Q: The target is RNA polymerase sigma-70 factor from Carboxylicivirga.

Target sequence: MDRGDNFLIKELKKGNKDAFEFVFKQYYSSLCLYAAKYLSGDSEAEDIVSGFFLNFYNKRHILQIHTSLRAYLYQSIRNLCLNHLRDFKKQTTLINQEDRAHLHAFEYNETVYETLIGKEVEQKITEALEQLPEQCRIIFEMSRFKGMKYKEIAEALDLSVNTIETQMSRALKKLREDLKEYLHLVVGFL

Starting binder: MDEIERILKRYLRRRVRRKKRELQRAIESGNLPERTRFKLIMTLILFELFEFYLDELIRPFFR

In silico complex, binder last:
Amino acid sequence: MDRGDNFLIKELKKGNKDAFEFVFKQYYSSLCLYAAKYLSGDSEAEDIVSGFFLNFYNKRHILQIHTSLRAYLYQSIRNLCLNHLRDFKKQTTLINQEDRAHLHAFEYNETVYETLIGKEVEQKITEALEQLPEQCRIIFEMSRFKGMKYKEIAEALDLSVNTIETQMSRALKKLREDLKEYLHLVVGFL
Amino acid sequence: MDEIERILKRYLRRRVRRKKRELQRAIESGNLPERTRFKLIMTLILFELFEFYLDELIRPFFR
């Protein structure tokens, strides 16, 4: 590891955004080209590398880099690509229509259960919904909890689709305001 | 920083949309306990709001 890497890693661990920007600009494109050697498309490569940098930034305080920075970045991307291919191969190996449906549903349910919100956020959403004007809340609940399409809601309530759209926009604006401080939690589910 | 924000925003939007489709399919399956289904719907609402606010959320997150 050269002296430039040592300084740069130290600044990254401190949260220096100029240091992060420098590493991102120096390596992003080349790491994408490298990932593309493993993956079928440029979009997948960009997803792998972008996800890596987001995680790299988020965990900057606990970085353990024992090689050169370059070697660390390329080894990390290689590992992510191989894991991605393994997950894809596992899915492909299990493919027939019946087995795929059952295993996808099982695997899918486990992933979905990991995405469940906690009690604090659940309570906050419930409180925000209760504070909506009555028609606004009814329309929102018909759409999101009963799964009704806007045309179906419009027919059921004898309203125009434009009115349903307006009420849904009002509901989502209210929820955005009330849940603003919780929205960052979504990053943890991705 | 604008380029980095754009790239990571595009990544986050793709990931959120994929997760939203997964949640929606699970909600529509009809094989879930009602309590779990309600929690998934609430989770989906949170993802929908995050996607809507993504531009505003990403700037302070990386600044």
């Amino acid at each position: 590891m050269d002296r430039g890497d040592n300084f740069l890693i130290k600044e990254l661990k401190k949260g220096n955004k100029d240091a992060f920007e420098f590493v991102f600009k120096q390596y992003y494109s080349s790491l994408c080209l490298y990932a593309a050697k493993y993956l079928s498309g440029d979009s997948e490569a960009e997803d792998i590398v972008s996800g890596f940098f987001l995680n790299f930034y988020n965990k900057r305080h606990i970085l353990q880099i024992h090689t050169s920075l370059r070697a660390y970045l390329y080894q990390s991307i290689r590992n992510l690509c191989l894991n991605h291919l393994r997950d894809f191969k596992k899915q492909t190996t299990l493919i027939n229509q019946e087995d795929r449906a059952h295993l996808h549903a099982f695997e899918y349910n486990e992933t979905v259960y990991e995405t469940l919100i906690g009690k604090e956020v659940e309570q906050k959403i419930t409180e925000a919904l209760e504070q909506l004007p009555e028609q606004c809340r009814i329309i929102f609940e018909m759409s999101r909890f009963k799964g009704m399409k806007y045309k179906e809601i419009a027919e059921a309530l004898d309203l125009s689709v434009n009115t349903i759209e307006t009420q849904m926009s009002r509901a989502l604006k209210k929820l955005r305001e009330d849940l603003k401080e919780y929205l960052h939690l979504v990053v943890g589910f991705l | 920083m604008d380029e980095i924000e754009r790239i990571l925003k595009r990544y986050l939007r793709r990931r959120v949309r994929r997760k939203k489709r997964e949640l929606q399919r699970a909600i529509e399956s009809g094989n879930l306990p009602e309590r779990t289904r309600f929690k998934l719907i609430m989770t989906l609402i949170l993802f929908e709001l995050f996607e809507f606010y993504l531009d505003e959320l990403i700037r302070p997150f990386f600044r």

A: All structures and binding effects here are computed rather than measured, and may be mistaken.

Q: Would you expect K19Y, E48N, L49E and F62M to help this binder engage the target?

A: No, they should hinder engagement. Binder Asn48 loses the salt bridge to target Arg144. Binder Glu49 pairs with target Arg176, but that probably cannot repay removing leucine from the target's cluster of Leu172, Leu175, Leu179 and Leu183.

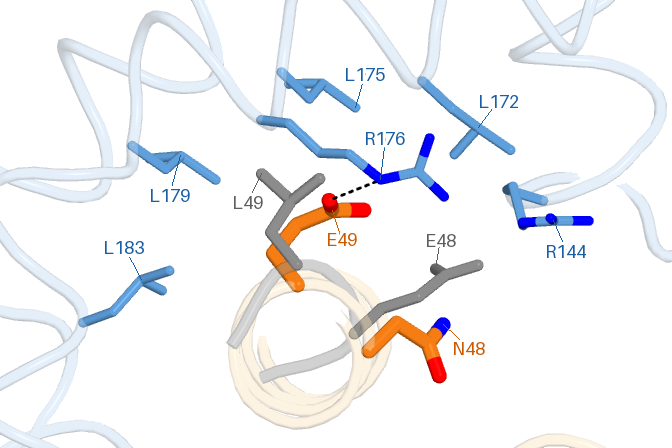
L49E and E48N near target Arg144, Leu172 and Arg176, with old side chains gray, new ones orange and target residues blue. Here and below, any dashes link polar atoms that lie close in one sampled model; the text counts only contacts that most of the models share.

Q: How would you classify the effect of I4L, R10N, L12N and F61R on affinity: enhancing, neutral or detrimental?

A: Neutral, by prediction, so the parent sequence stays. The binder gives up Arg10's salt bridge to target Glu46, and its positions 12 and 61 leave target Leu54, suggesting these contacts are dispensable.

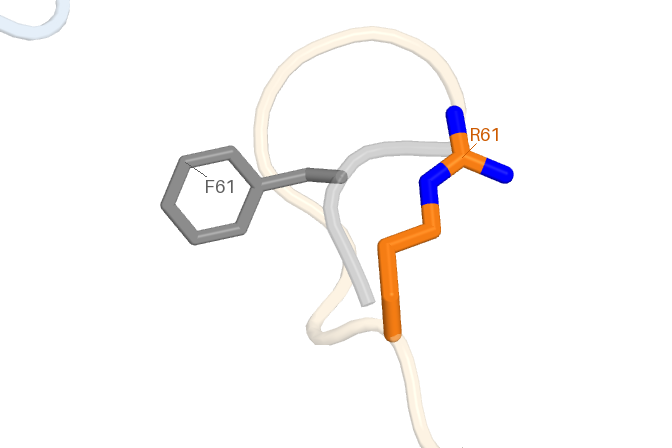
F61R, with the old binder laid onto the new pose.

Q: Is the interaction likely to be reinforced by R10H, L32F, L40V and E48S?

A: No, likely undermined. Binder Val40 trades target Val112 and Leu116 for Tyr113, and binder Ser48 loses the bridge to target Arg144. Since the previous variant tolerates losing binder Arg10, the missing Glu48 is a likelier cause than His10.

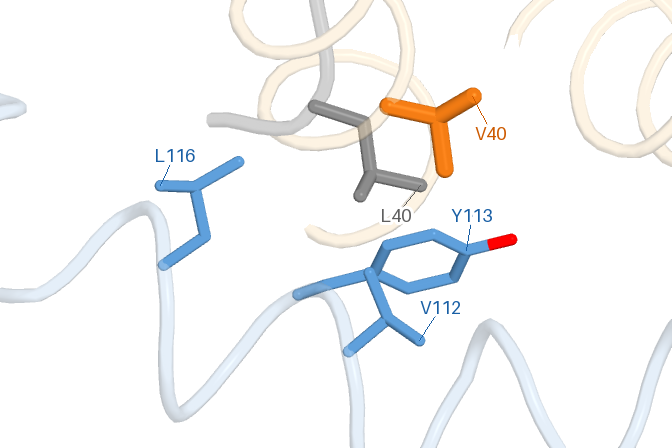
L40V beside target Val112, Tyr113 and Leu116.

Q: Would you expect L12R, E22P, R37Q and T43I to help?

A: No, they should hinder engagement severely, and no reliable binding arrangement emerges. Proline may disrupt the binder's first helix, while isoleucine may crowd the spot where binder Thr43 hydrogen-bonds to the backbone of target Ile117.

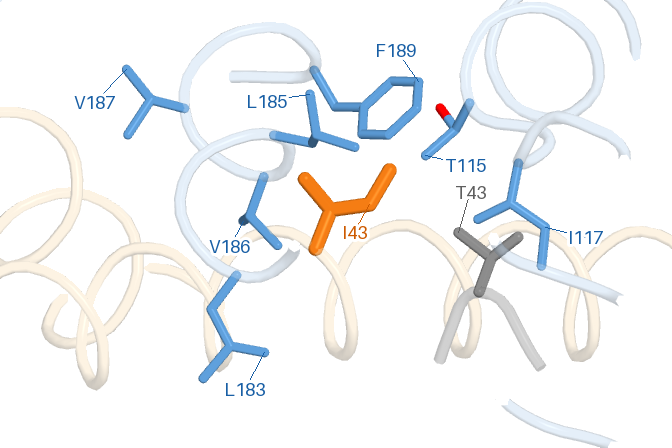
T43I laid onto the earlier pose, near target Thr115 and Ile117.

Q: How would you classify E22V, R37E, L46K and F61L?

A: Strongly detrimental in the prediction, with the binder's placement uncertain. Binder Leu46 lies at the edge of target Ile117, Val121, Leu183 and Val186, a greasy patch that probably resists lysine's charge.

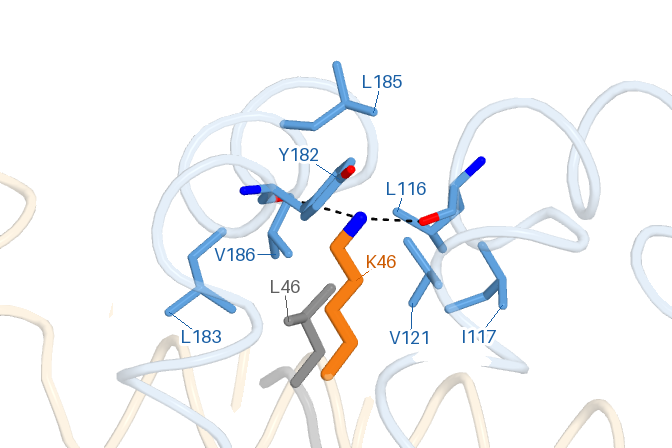
L46K near target Ile117, Val121, Leu183 and Val186.

Q: Are I4M, L46I, F61M and F62W likely to reinforce the interaction?

A: No, it is likely left as is, and the parent sequence stays. Binder Ile46 nestles against target Ile117, Ile125 and Leu183, and binder Trp62 against target Phe20, Leu54 and Tyr57. Contacts lost elsewhere may offset these gains.

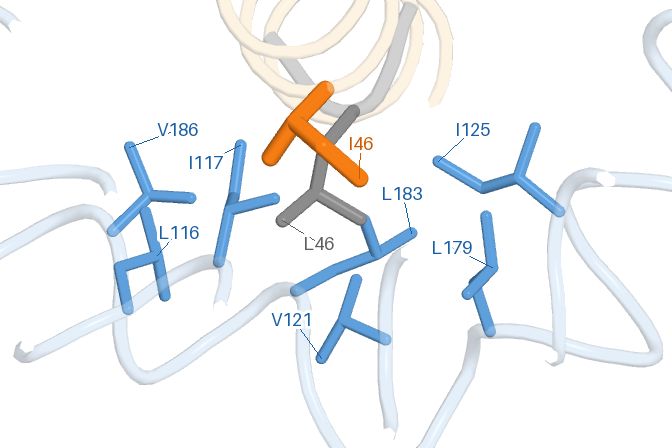
L46I among target Ile117, Ile125 and Leu183.

Q: Should Y11M, I45T, E48K and L57Q help the binder engage?

A: No, they should hinder it greatly. Binder Met11 keeps tyrosine's partners, but binder Lys48 puts a positive charge beside target Arg144, probably turning attraction into repulsion. The binder's polar Thr45 and Gln57 also surrender hydrophobic contact with target Phe145 and Leu183, respectively.

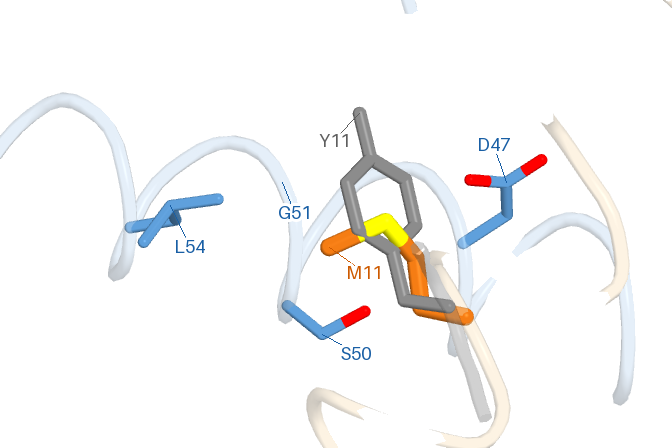
Y11M beside target Asp47, Ser50 and Gly51.

Q: Are R25Y, K39Y, L46V and E48N enhancing, neutral or detrimental?

A: Detrimental, as modelled. Binder Tyr39 gains a hydrogen bond to target Glu122, apparently too little to replace binder Arg25's bond to target Tyr108 and binder Glu48's salt bridge. Binder Val46 only grazes its neighbours, as leucine does.

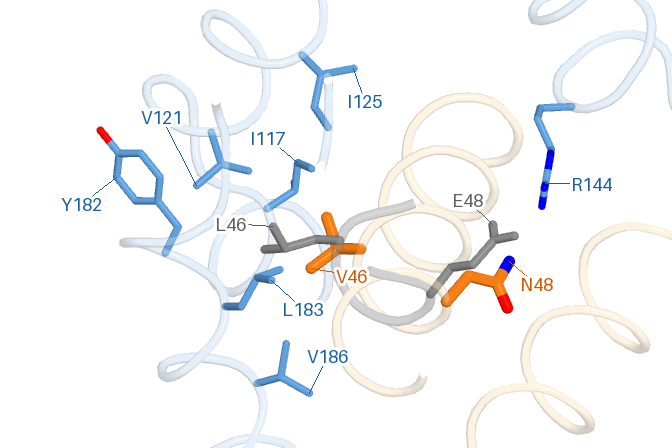
L46V and E48N near target Ile117, Arg144 and Leu183.

Q: Is binding likely to be reinforced by P33F, L49E, F50K and L57F?

A: No, likely badly undermined, with no dependable pose. Binder Leu49 and Phe50 normally cover the target's leucine cluster, Val186 and Val187. Burying charges there would presumably cost too much, since they must shed their surrounding water.

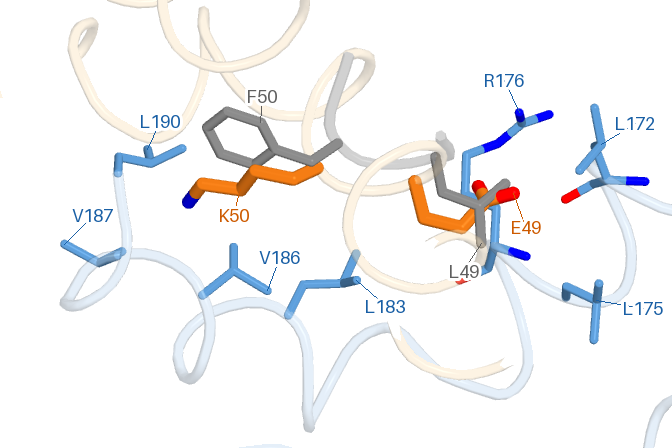
L49E and F50K near target Leu172, Leu183, Val186 and Val187.

Q: Would you expect I4M, L12M, A26Q and T36E to help?

A: Yes, they should, and this variant becomes the parent sequence. The binder's flexible methionines keep the old partners and reach further: Met4 adds target Phe20, and Met12 adds target Leu190. Binder Gln26 switches from target Val112 to Tyr108. The wider hydrophobic coverage may help, though I4M also appears in a neutral variant.

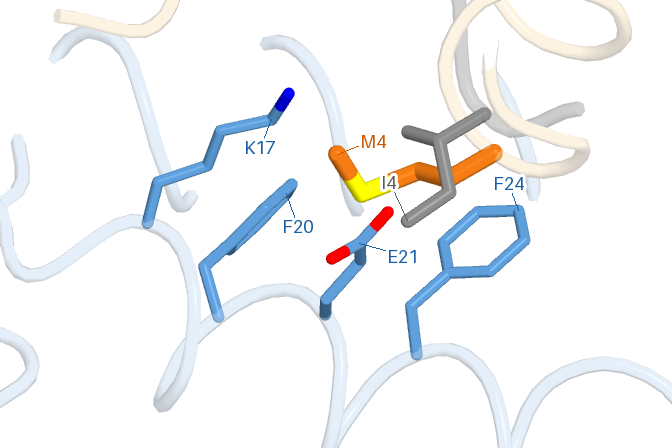
I4M beside target Phe20, Glu21 and Phe24.

Q: How would you classify L8V, E22Q, I45G and Y53F?

A: Strongly detrimental, by prediction, leaving no trustworthy pose. Glycine at binder position 45 removes the side chain resting on target Phe140 and may loosen the helix. Binder Val8 may also be too short to cover target Phe20 and Phe24. The effect of Y53F cannot be separated.

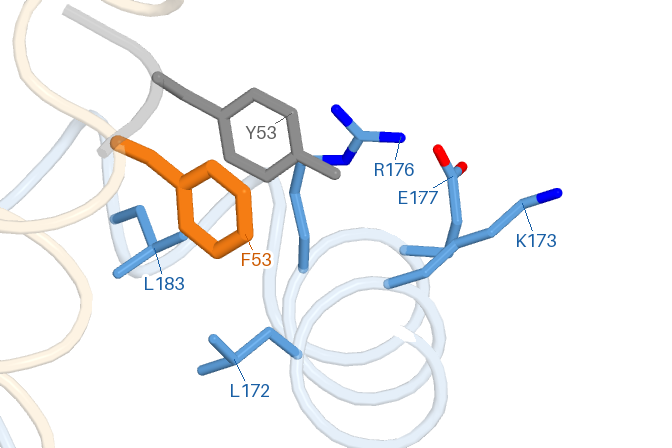
Y53F near target Arg176 and Leu183.

Q: Are R35I, E36M, F38L and I45Q likely to reinforce the interaction?

A: No, they likely undermine it. The binder loses Arg35's salt bridge to target Glu122. Its Gln45 still meets target Phe140 and adds a hydrogen bond to target Arg144, but an amide may suit this aromatic patch less than isoleucine does.

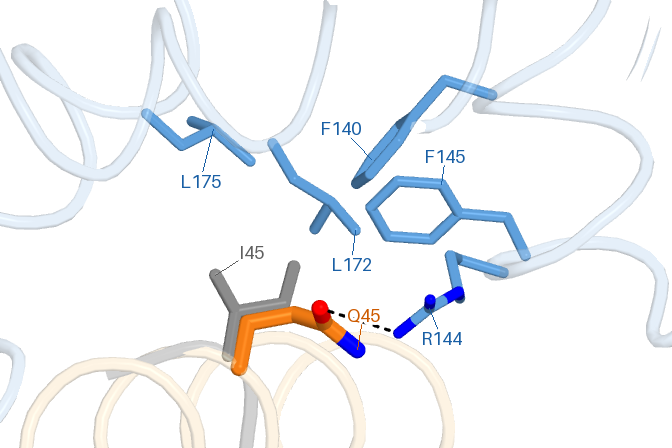
I45Q beside target Phe140, Arg144 and Phe145.

Q: Would L8S, R15Y, M42V and E48F be expected to help?

A: No, they should hinder engagement sharply, and the binder cannot be placed with confidence. Its Phe48 cannot form a salt bridge with target Arg144, and shortening its Leu8 and Met42 probably strips hydrophobic contact from both helices.

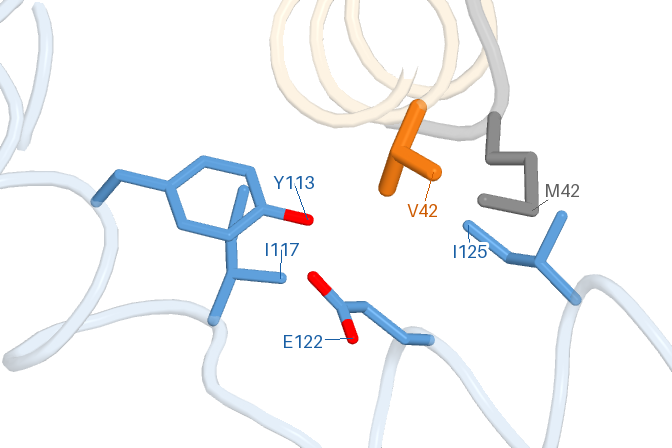
M42V near target Ile117, Glu122 and Ile125.

Q: Enhancing, neutral or detrimental: L8I, R14H, E22D and L40A?

A: Predicted neutral, so the parent sequence stays. Binder Ile8 retains target Phe24 and Ser50, while binder Ala40 moves from target Asn109 to Tyr113. Losing binder Arg14's salt bridge to target Asp47 seems tolerable in this combination.

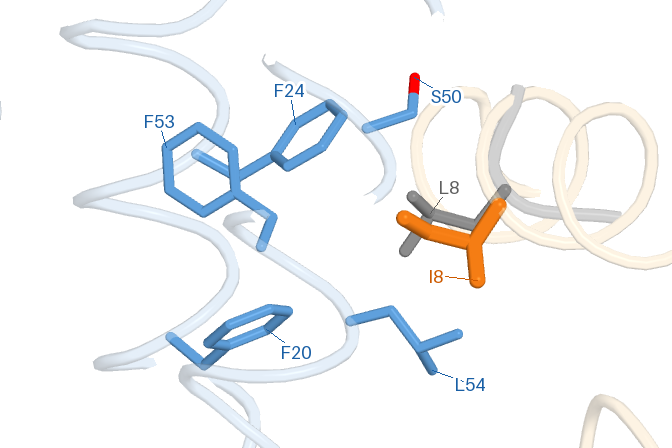
L8I near target Phe20, Phe24 and Ser50.

Q: Is the interaction likely to be reinforced by D2S, I7T, L8I and R15Q?

A: Yes, likely reinforced, making this the parent sequence. Binder Ser2 gives up a salt bridge to target Lys17 but hydrogen-bonds to target Glu21, plausibly relieving aspartate's repulsion there. Binder Ile8 now lies against target Phe53 and Leu54, while binder Thr7 keeps target Phe24 and Tyr28, and binder Gln15 stays on target Leu190.

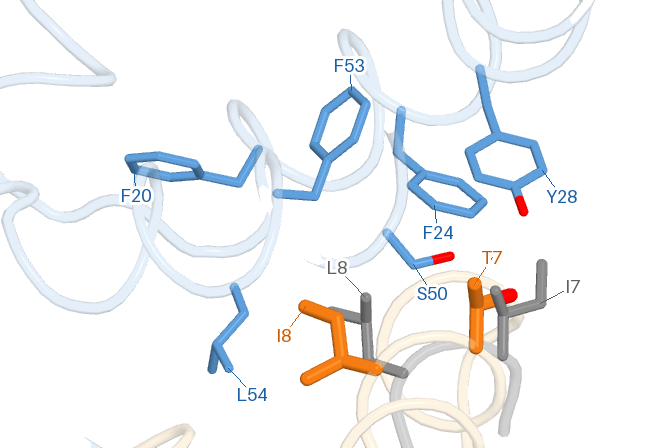
L8I and I7T near target Phe24, Tyr28, Phe53 and Leu54.

Q: Would you expect M4A, R18Q, E36R and F62A to help?

A: No, they should hinder engagement. Binder Ala4 still touches target Phe20 and Phe24, though with a smaller side chain. Binder Gln18 loses a salt bridge to target Asp47, and binder Ala62 lets go of target Tyr57. Any of these could contribute.

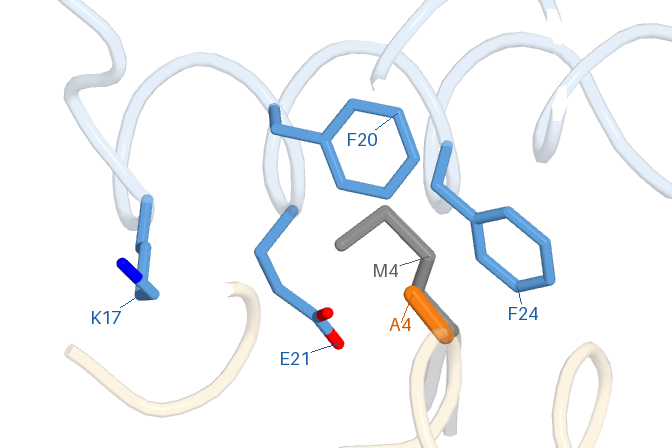
M4A beside target Phe20, Glu21 and Phe24.

Q: How would you classify E3D, K39A, E48D and F50L?

A: Strongly detrimental, as computed. Binder Asp48 preserves the bridge to target Arg144, while binder Ala39 and Leu50 lose target Tyr113 and Leu190, respectively. New like-charge pairings appear too, but the contacts do not clearly explain so large a drop.

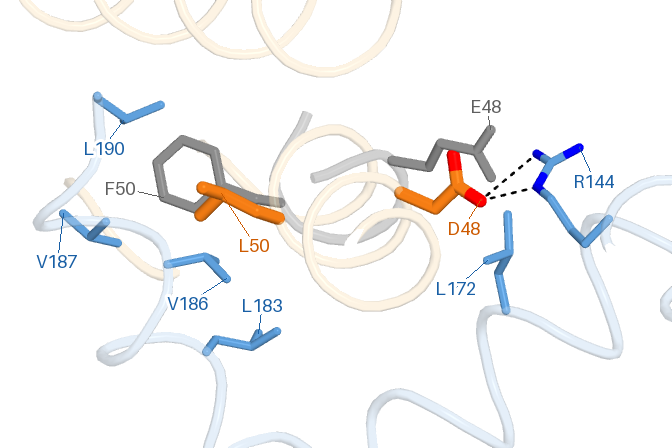
F50L and E48D near target Arg144, Val186, Val187 and Leu190.

Q: Are F38H, L40A, T43A and Y53F likely to reinforce the interaction?

A: Yes, it is likely reinforced, and these mutations are kept. Binder Ala40 and Ala43 both meet target Tyr113, perhaps because small side chains allow a closer fit. Without tyrosine's hydroxyl, binder Phe53 reaches target Leu172 and Lys173 as well as Arg176. Binder His38 stays against target Phe145. No single mutation can take the credit.

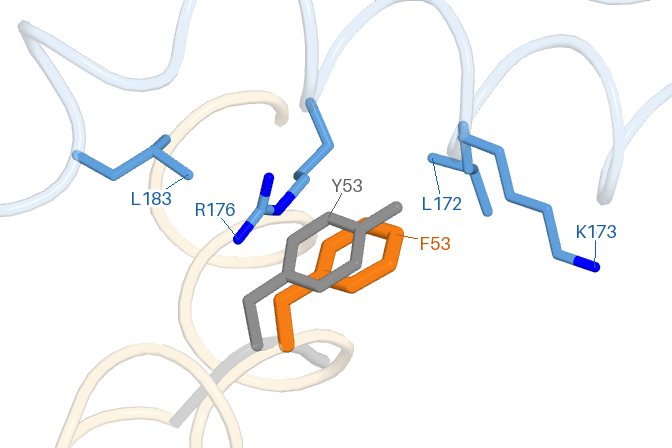
Y53F beside target Leu172, Lys173 and Arg176.

Q: Which design comes out best overall?

A: That last variant, predicted to bind far better than the start, with a confidently modelled interface. It carries D2S, I4M, I7T, L8I, L12M, R15Q, A26Q, T36E, F38H, L40A, T43A and Y53F.

Final binder: MSEMERTIKRYMRRQVRRKKRELQRQIESGNLPERERHKAIMALILFELFEFFLDELIRPFFR

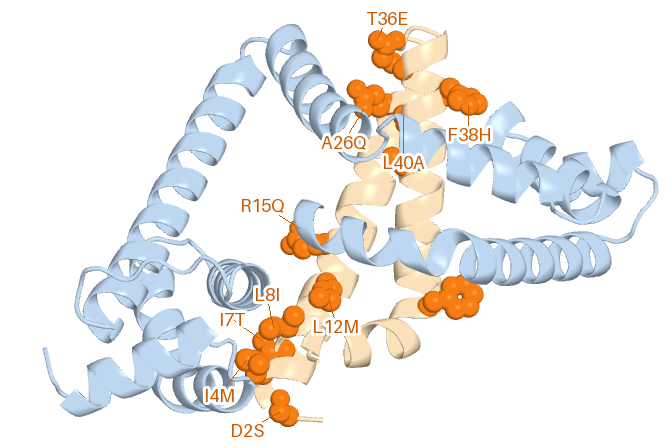
The final complex, with the target pale blue, the binder pale orange and side chains that differ from the start as orange spheres.

Q: What does this target want from a binder?

A: The mutations come in groups, so individual preferences are inferences. On the binder's first helix, the predictions favor hydrophobic side chains at 4, 8 and 12, covering target Phe20, Phe24, Phe53, Leu54 and Leu190. Just before that helix, they favor a neutral hydrogen-bonding residue at 2, facing target Glu21.

On the binder's second helix, they favor nonpolar Met42, Ile45, Leu46, Leu49, Phe50 and Phe53 against the target surface formed by Ile125, Phe140, Leu172, Leu183 and Val186, with room for alanine at binder positions 40 and 43. Glutamate is preferred at binder position 48, opposite target Arg144: every variant replacing it fares worse, even with aspartate.

They disfavor charges at binder positions 46, 49 and 50, polar residues or glycine at 45, and probably proline within a helix. A new salt bridge or hydrogen bond seems a poor trade for that hydrophobic core.